Reshaping a nanobody against an AlpA family phage regulatory protein

A tryptophan sits on one of this target's helices, with a tyrosine beside it and an arginine a turn away. Nearby strands and loops add hydrophobic side chains and more positive charge to complete the site. The target is an AlpA family phage regulatory protein from Marivivens, possibly a single domain of it, and the binder is a 126-residue nanobody.

Target sequence: MRPTRIIRLKEALYRTGYTRAGWYRAMHRDPLFPQPVKLSERCIGFREADIDALIERLTTQAAEGVRDA

Starting nanobody: QVQLVESGGGLVQAGGSLRLSCAASGRTFEDYTVGWFRQAPGKEREIVGAINGMFGSTYYADSVRGRVTISRDYAQNTVYLQMNSLKPEDTAVYYCAAAKVNDDGDIPEPDEYKYWGQGTQVTVSS

Predicted structure:
Amino acid sequence: MRPTRIIRLKEALYRTGYTRAGWYRAMHRDPLFPQPVKLSERCIGFREADIDALIERLTTQAAEGVRDA
Amino acid sequence: QVQLVESGGGLVQAGGSLRLSCAASGRTFEDYTVGWFRQAPGKEREIVGAINGMFGSTYYADSVRGRVTISRDYAQNTVYLQMNSLKPEDTAVYYCAAAKVNDDGDIPEPDEYKYWGQGTQVTVSS
């Protein structure tokens, strides 16, 4: 198992296909949606493992014909 | 365009508490980081703290850390600055300001705040 990396919001949006608005809505509807990690006083990021898990859920939901964006 | 109006300023005794409000119109706060700034007479404006509207993460300047809390109410489109254990050195005009959330969702540098309220006076007496 590889160590979890931290990725930034821009990369998270790029990998998942979410717009910023879509991310905001999904985050508020889904308690399991990736939550930000505070990297410093001013900066946030996301655990890569949480993003990978989200992508896995999205691809499973797309195969079932349902996607919650 | 977002318009910001501060309220809640006034005269308070040292050691007391005060809650400032920053109400926004036009746009919802999820697209903006809201910063609280203050300017005492003869001094440069300084950041007090900020809250990211999208993620709710907060930043507090060292001079106020542990004494202030920033929170938001999306239904009222309002950001609050709760100040406790007030000192005469906290006497200033307090401003709220907004900056669009940047690509990485960071708390922006002070010069990136584009929209500003008119300010509210806080006076802390000994």

All structures and outcomes here are computed, and none has been checked at the bench. Residues are numbered sequentially along each chain, with no antibody numbering scheme.

At the start, the nanobody's CDR1 touches the target's Tyr24. CDR2 lies against Trp23 and its neighbours, while CDR3 reaches the target's Arg8, Lys10, Arg20 and Arg42. Each trial edits the template, meaning the best design so far, and is compared with it. Edits are always to the nanobody.

1. F55I, T58S and D106Q together make a poorer predicted binder. In the template, CDR2's Phe55 rests in a hydrophobic patch formed by the target's Leu9, Trp23, Met27, Pro36, Ile44 and Phe46. Thr58 hydrogen-bonds to the target's Lys38 through backbone, and CDR3's Asp106 forms a salt bridge with its Arg8. The variant has no reliable pose, so either the lost ring or the lost charge could be at fault.

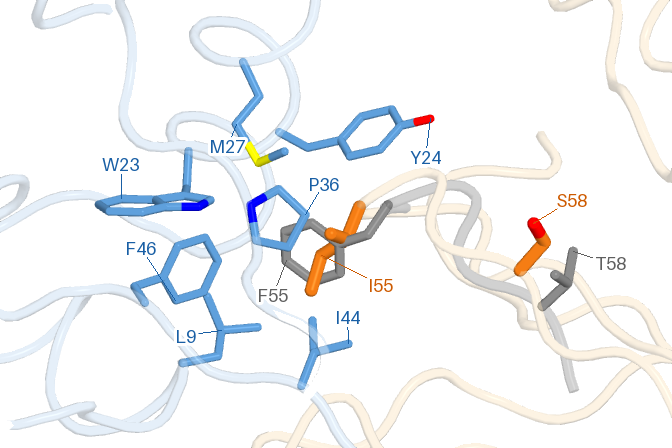
F55I and T58S near the target's Trp23, Met27 and Ile44, with old side chains gray, new ones orange and target residues blue, as in all the close-ups. Here and below, any dashes link polar atoms that lie close in one sampled model; the discussion ignores those that don't recur across predictions.

2. With F55V, Y59K and D104Y, predicted affinity decreases. Valine offers the hydrophobic patch much less surface than phenylalanine. Lysine replaces a CDR2 ring that lay against the target's Glu41 and Arg42, and tyrosine replaces a CDR3 aspartate that touched its Arg8 and bonded to the Lys10 backbone. The complex cannot be placed with confidence, and the edits cannot be judged separately.

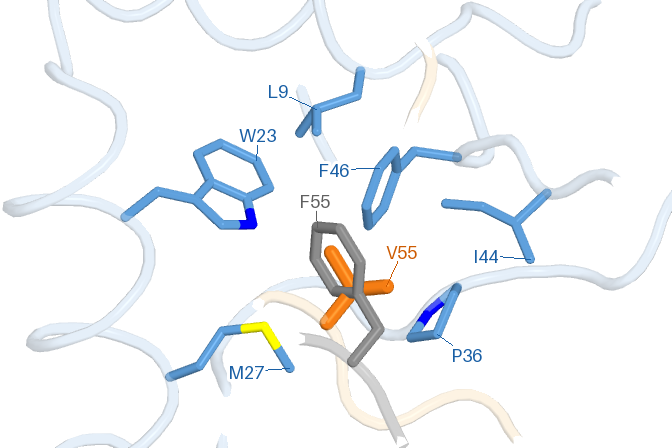
F55V among the target's Leu9, Trp23, Pro36 and Phe46.

3. G105Y alone gives a poorer predicted binder, with no dependable pose. Gly105, in CDR3, only grazes the target's Leu9 and Ile44. There may be no room for a ring here, or the loop may need a backbone shape that glycine adopts easily.

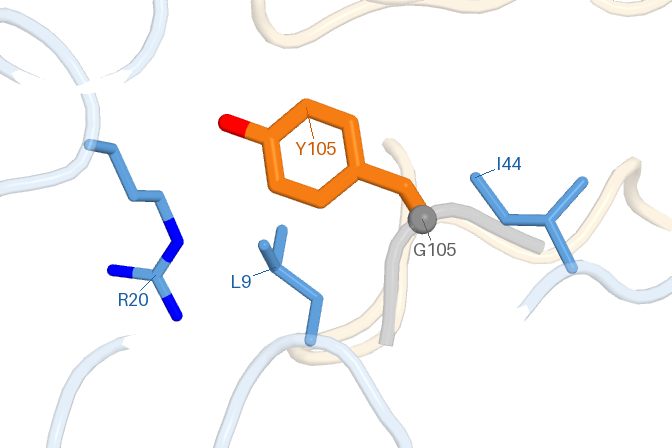
G105Y beside the target's Leu9, Arg20 and Ile44.

4. Combining F55Y, D106W and E109D decreases predicted affinity. Tyr55 would bring a polar hydroxyl to the hydrophobic patch, and Trp106 cannot keep the salt bridge to the target's Arg8. CDR3's Glu109 had only brushed the target's Arg42. The first two look the likelier culprits, but the variant's position is too uncertain to tell.

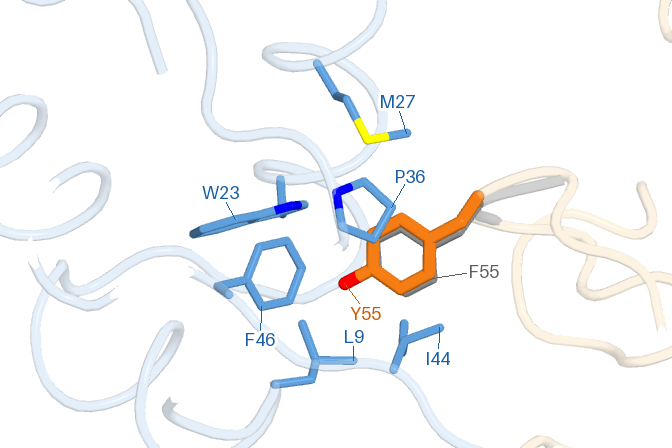
F55Y, laid onto the earlier design's pose, near the target's Trp23, Met27 and Phe46.

5. Y59V leaves predicted affinity about the same. Valine still touches the target's Glu41 but no longer reaches Arg42. Elsewhere, the nanobody's Asp106 loses contact with the target's Cys43, and framework Asp62 no longer sits close to the like-charged Glu41. These shifts may cancel, or the ring may contribute little.

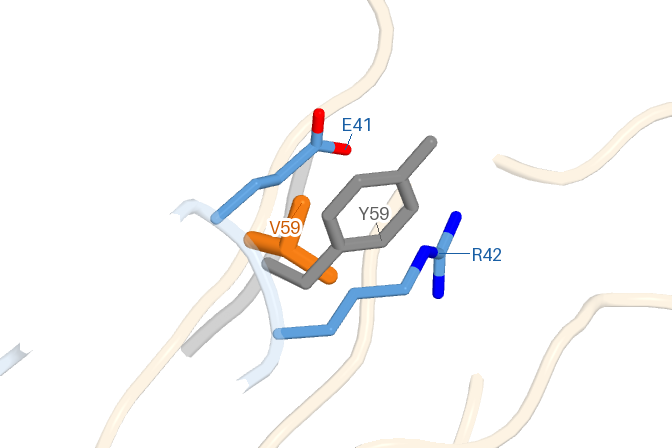
Y59V next to the target's Glu41 and Arg42.

6. T58W, Y59H and V101Y make no real difference to predicted binding. Trp58 keeps the backbone hydrogen bond to the target's Lys38, which needs no particular side chain. His59 gains a hydrogen bond to the target's Glu41, while Tyr101 in CDR3 loses the backbone bond that valine made to its Arg20. Gains and losses may balance, and the starting design remains the template.

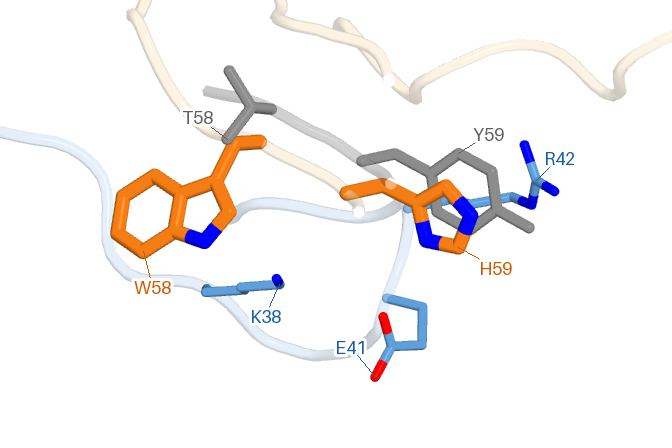
Y59H and T58W with the target's Lys38, Glu41 and Arg42.

7. F55Y, V101A and P108T produce a much poorer predicted binder. Besides adding the hydroxyl at 55, they alter CDR3 residues whose backbones bond to the target's Arg20 and Arg42. Replacing proline could loosen the loop, but with no trustworthy pose the cause stays open.

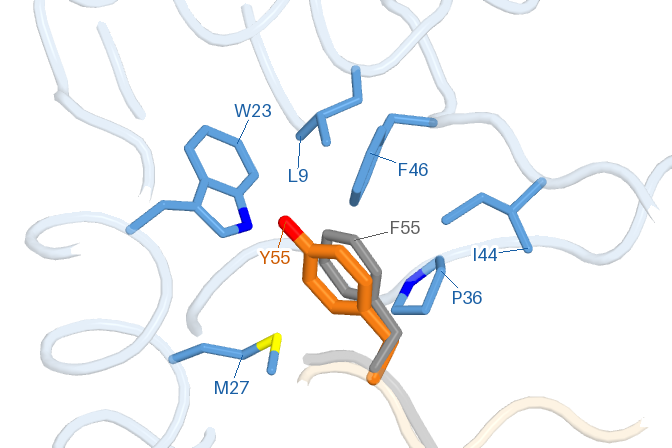
F55Y, laid onto the earlier design's pose, by the target's Leu9, Pro36 and Ile44.

8. N102Q decreases predicted affinity and leaves the pose uncertain. CDR3's Asn102 makes a backbone hydrogen bond to the target's Arg20, which glutamine could in principle keep, so the contacts don't explain the drop. Perhaps the shorter amide helps shape the loop.

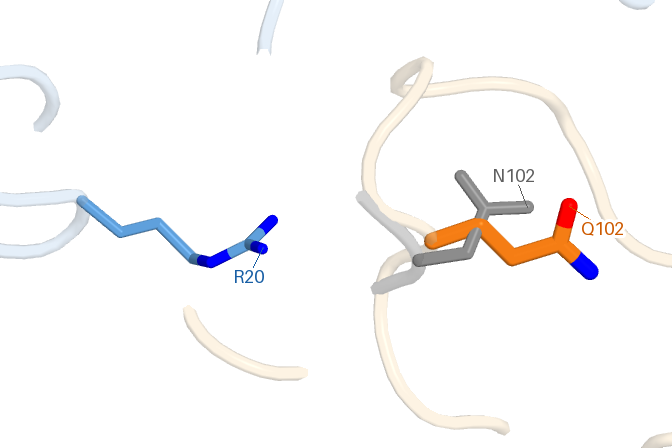
N102Q beside the target's Arg20.

9. T33V, S57T and D104Y yield a better predicted binder. Position 33 in CDR1 has no lasting target contact before or after. In CDR2, Thr57 settles against the target's Ile44, which serine barely reached, plausibly thanks to the added methyl group. Tyr104 gives up the bond to the target's Lys10 backbone but still lies against Arg8, a good partner for an aromatic ring. No single edit can claim the gain, and all three enter the template.

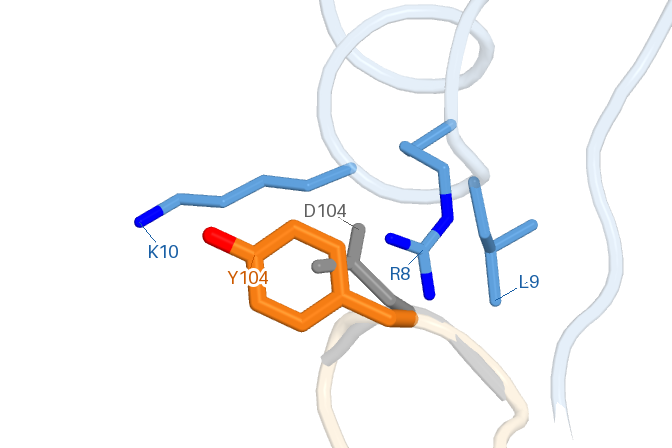
D104Y with the target's Arg8, Leu9 and Lys10.

10. M54F makes a poorer predicted binder. In this template, CDR2's Met54 touches the target's Arg20 and Trp23. The ring keeps Trp23 and reaches Tyr24 and Met27, but lets go of Arg20. That contact may matter more than the new ones.

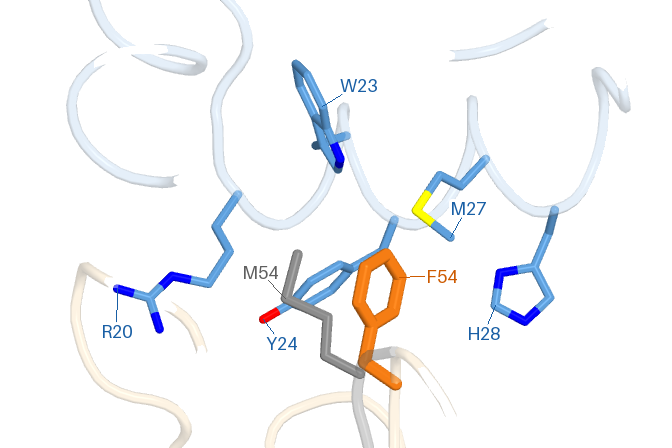
M54F along the target's Arg20, Trp23, Tyr24 and Met27.

11. Predicted affinity decreases sharply with F55Y, Y59M and I107D, and no convincing pose emerges. CDR3's Ile107 had rested on the target's Arg42 and paired with it backbone to backbone. Aspartate might seem a natural partner for arginine, but it removes that nonpolar surface. With the hydroxyl at 55 and the lost ring at 59 also in play, blame cannot be assigned.

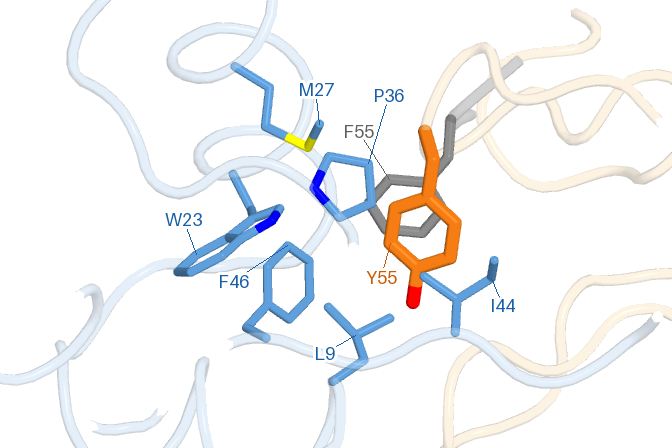
F55Y amid the target's Leu9, Met27, Ile44 and Phe46.

12. V101M increases predicted affinity. Valine held the target's Arg20 through a backbone hydrogen bond, whereas methionine lays its side chain against it. A long, flexible side chain probably suits the arginine's hydrocarbon stem. The nanobody's Tyr104 also gains contact with the target's Lys10, and framework Tyr74 with its His28. Met101 joins the template.

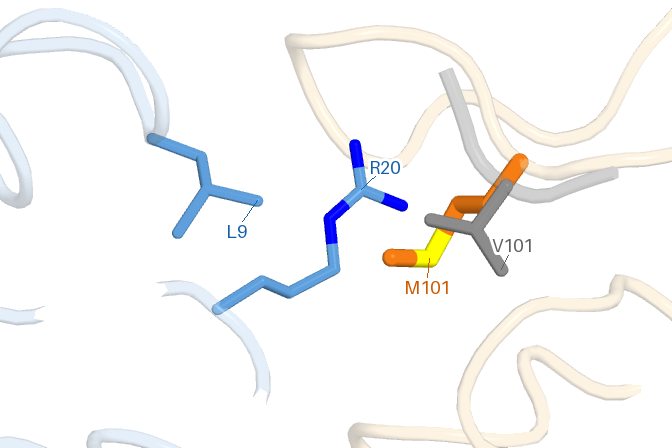
V101M near the target's Leu9 and Arg20.

13. After E30R, predicted affinity is essentially unchanged. This CDR1 position keeps its contact with the target's Tyr24 and adds Ala21, but now brings positive charge near the target's Arg25. Repulsion may offset the extra contact, and the template keeps Glu30.

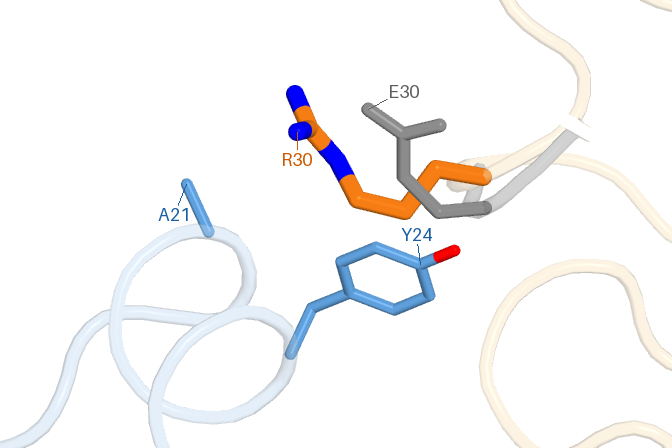
E30R against the target's Ala21 and Tyr24.

14. G53L, M54F and P110S together give a better predicted binder. Leu53 in CDR2 only skims the target's Tyr24, as glycine did. This time Phe54 keeps the target's Arg20, Trp23 and Tyr24 while adding Met27. In CDR3, Ser110 has no stable target contact, but neighbouring Glu109 now forms a salt bridge with the target's Arg42, and Tyr59 hydrogen-bonds to it too. Removing proline may let the loop adjust. Since M54F alone hurt in trial 10, its value seems to depend on its surroundings. All three edits are carried forward.

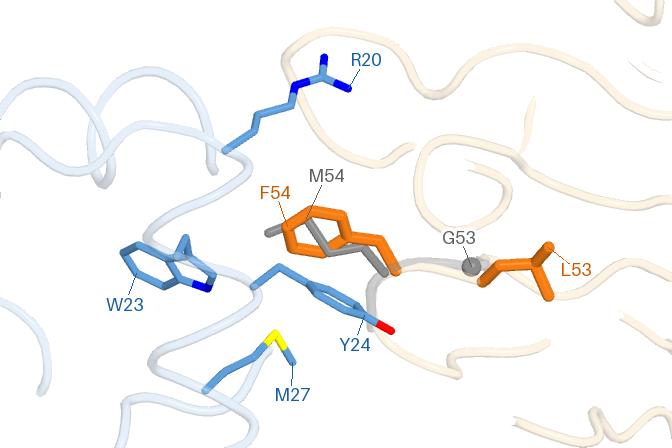
M54F and G53L beside the target's Arg20, Trp23, Tyr24 and Met27.

15. With F54V, the design is a far poorer predicted binder. Valine retains only the target's Tyr24, and the nanobody's Asn102 loses its backbone bond to Arg20. Position 54 appears to need enough reach to span the helix face, including Arg20.

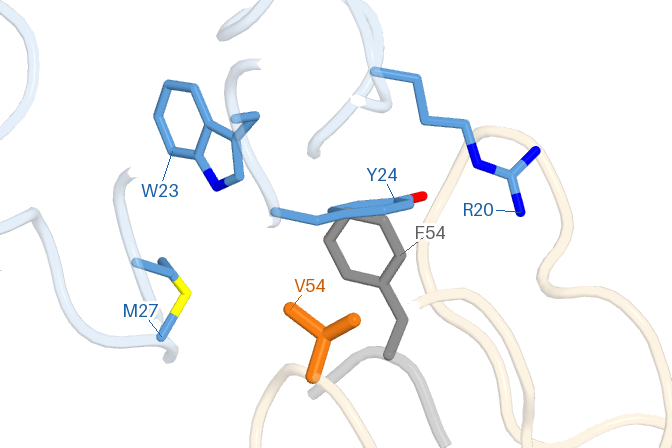
F54V facing the target's Arg20, Trp23, Tyr24 and Met27.

16. D31E, L53W and Y104S decrease predicted affinity steeply. Glu31 in CDR1 gains a salt bridge to the target's Arg20, and Trp53 hardly meets Tyr24, much like leucine. Ser104 loses the ring's packing against the target's Arg8 and Lys10, and the nanobody's Asp103 loses its salt bridge to Lys10. Those losses are a plausible cause, though no edit is isolated.

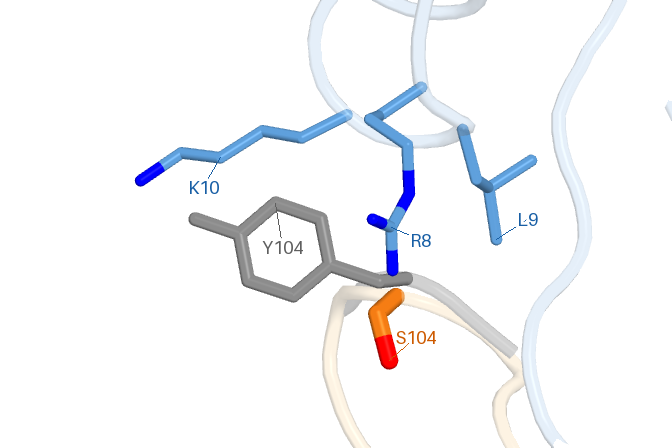
Y104S with the target's Arg8, Leu9 and Lys10.

17. Reversing an earlier edit with M101V brings a large decrease in predicted affinity. In this template, Met101 both lies against the target's Arg20 and bonds to it through backbone, while valine makes only glancing contact. The nanobody's Phe54 also slips off the target's Met27. Together with trial 12, this isolates methionine's advantage over valine.

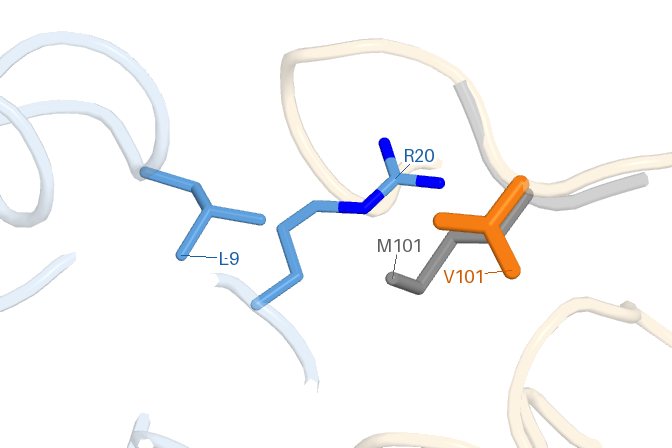
M101V by the target's Leu9 and Arg20.

18. F55Y, D103E and D106N result in a much poorer predicted binder, with no credible pose. CDR3's Asp103 had formed salt bridges with the target's Lys10 and Arg20, and the longer glutamate may not fit that spacing. Asn106 lacks the charge that paired with its Arg8. Every variant carrying F55Y has fared worse, although always with other edits alongside.

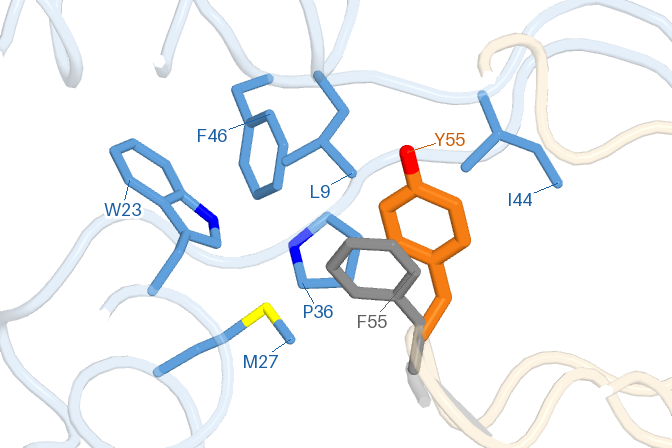
F55Y near the target's Leu9, Met27, Pro36 and Phe46.

19. F55I on its own decreases predicted affinity greatly. Isoleucine keeps the target's Pro36 and Ile44 but loses Leu9, Met27 and Phe46. The nanobody's Phe54 picks up Leu9 while leaving Met27, and Met101 loses its backbone bond to the target's Arg20. Being hydrophobic is apparently not enough here: the patch seems to need the breadth of the ring.

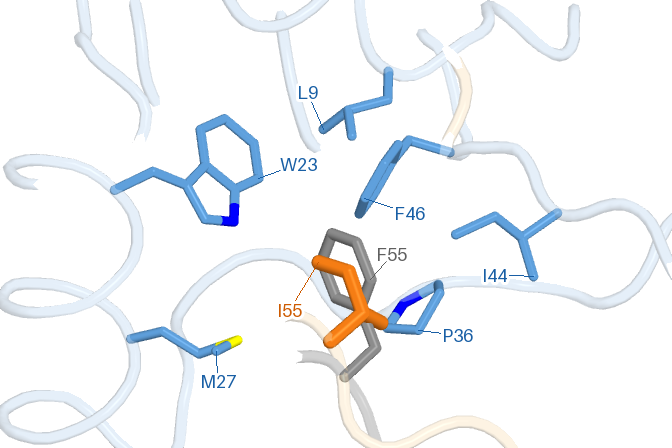
F55I among the target's Leu9, Met27, Pro36, Ile44 and Phe46.

The best design is the one from trial 14, carrying T33V, G53L, M54F, S57T, V101M, D104Y and P110S. It is a far better predicted binder than the starting nanobody, and its interface is modelled with confidence.

Final nanobody: QVQLVESGGGLVQAGGSLRLSCAASGRTFEDYVVGWFRQAPGKEREIVGAINLFFGTTYYADSVRGRVTISRDYAQNTVYLQMNSLKPEDTAVYYCAAAKMNDYGDIPESDEYKYWGQGTQVTVSS

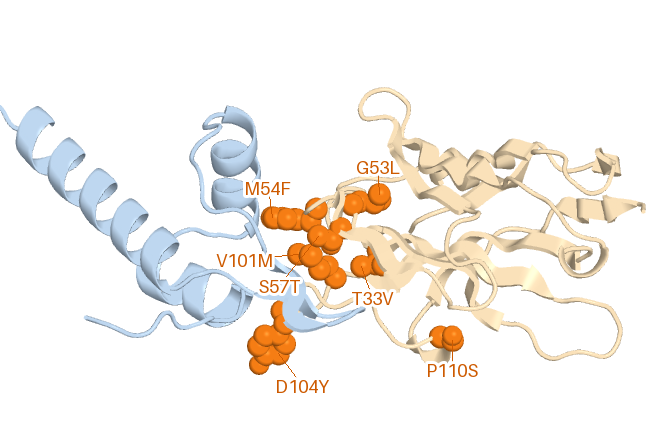
The whole final complex, with the target pale blue, the nanobody pale orange and the side chains that differ from the start as orange spheres.

For this target, the predictions favor a hydrophobic CDR2 next to a CDR3 that engages the basic residues. Nanobody position 55 does best with phenylalanine, set against the target's Leu9, Met27, Pro36, Ile44 and Phe46. Position 54 needs a large hydrophobic side chain covering the target's Arg20 as well as Trp23, and phenylalanine does so only in a suitable setting. Position 101 favors methionine against Arg20.

With less direct evidence, the predictions favor tyrosine at 104 against the target's Arg8 and Lys10, and acidic residues at 103 for Lys10 and Arg20, at 106 for Arg8 and at 109 for Arg42. The best design also keeps Ile107 and Pro108, whose backbones bond to Arg42. Positions 30, 58 and 59 look more forgiving. The predictions argue against short, branched side chains at 54, 55 and 101, a bulky replacement for Gly105, glutamine in place of Asn102 and, more tentatively, a hydroxyl on the ring at 55.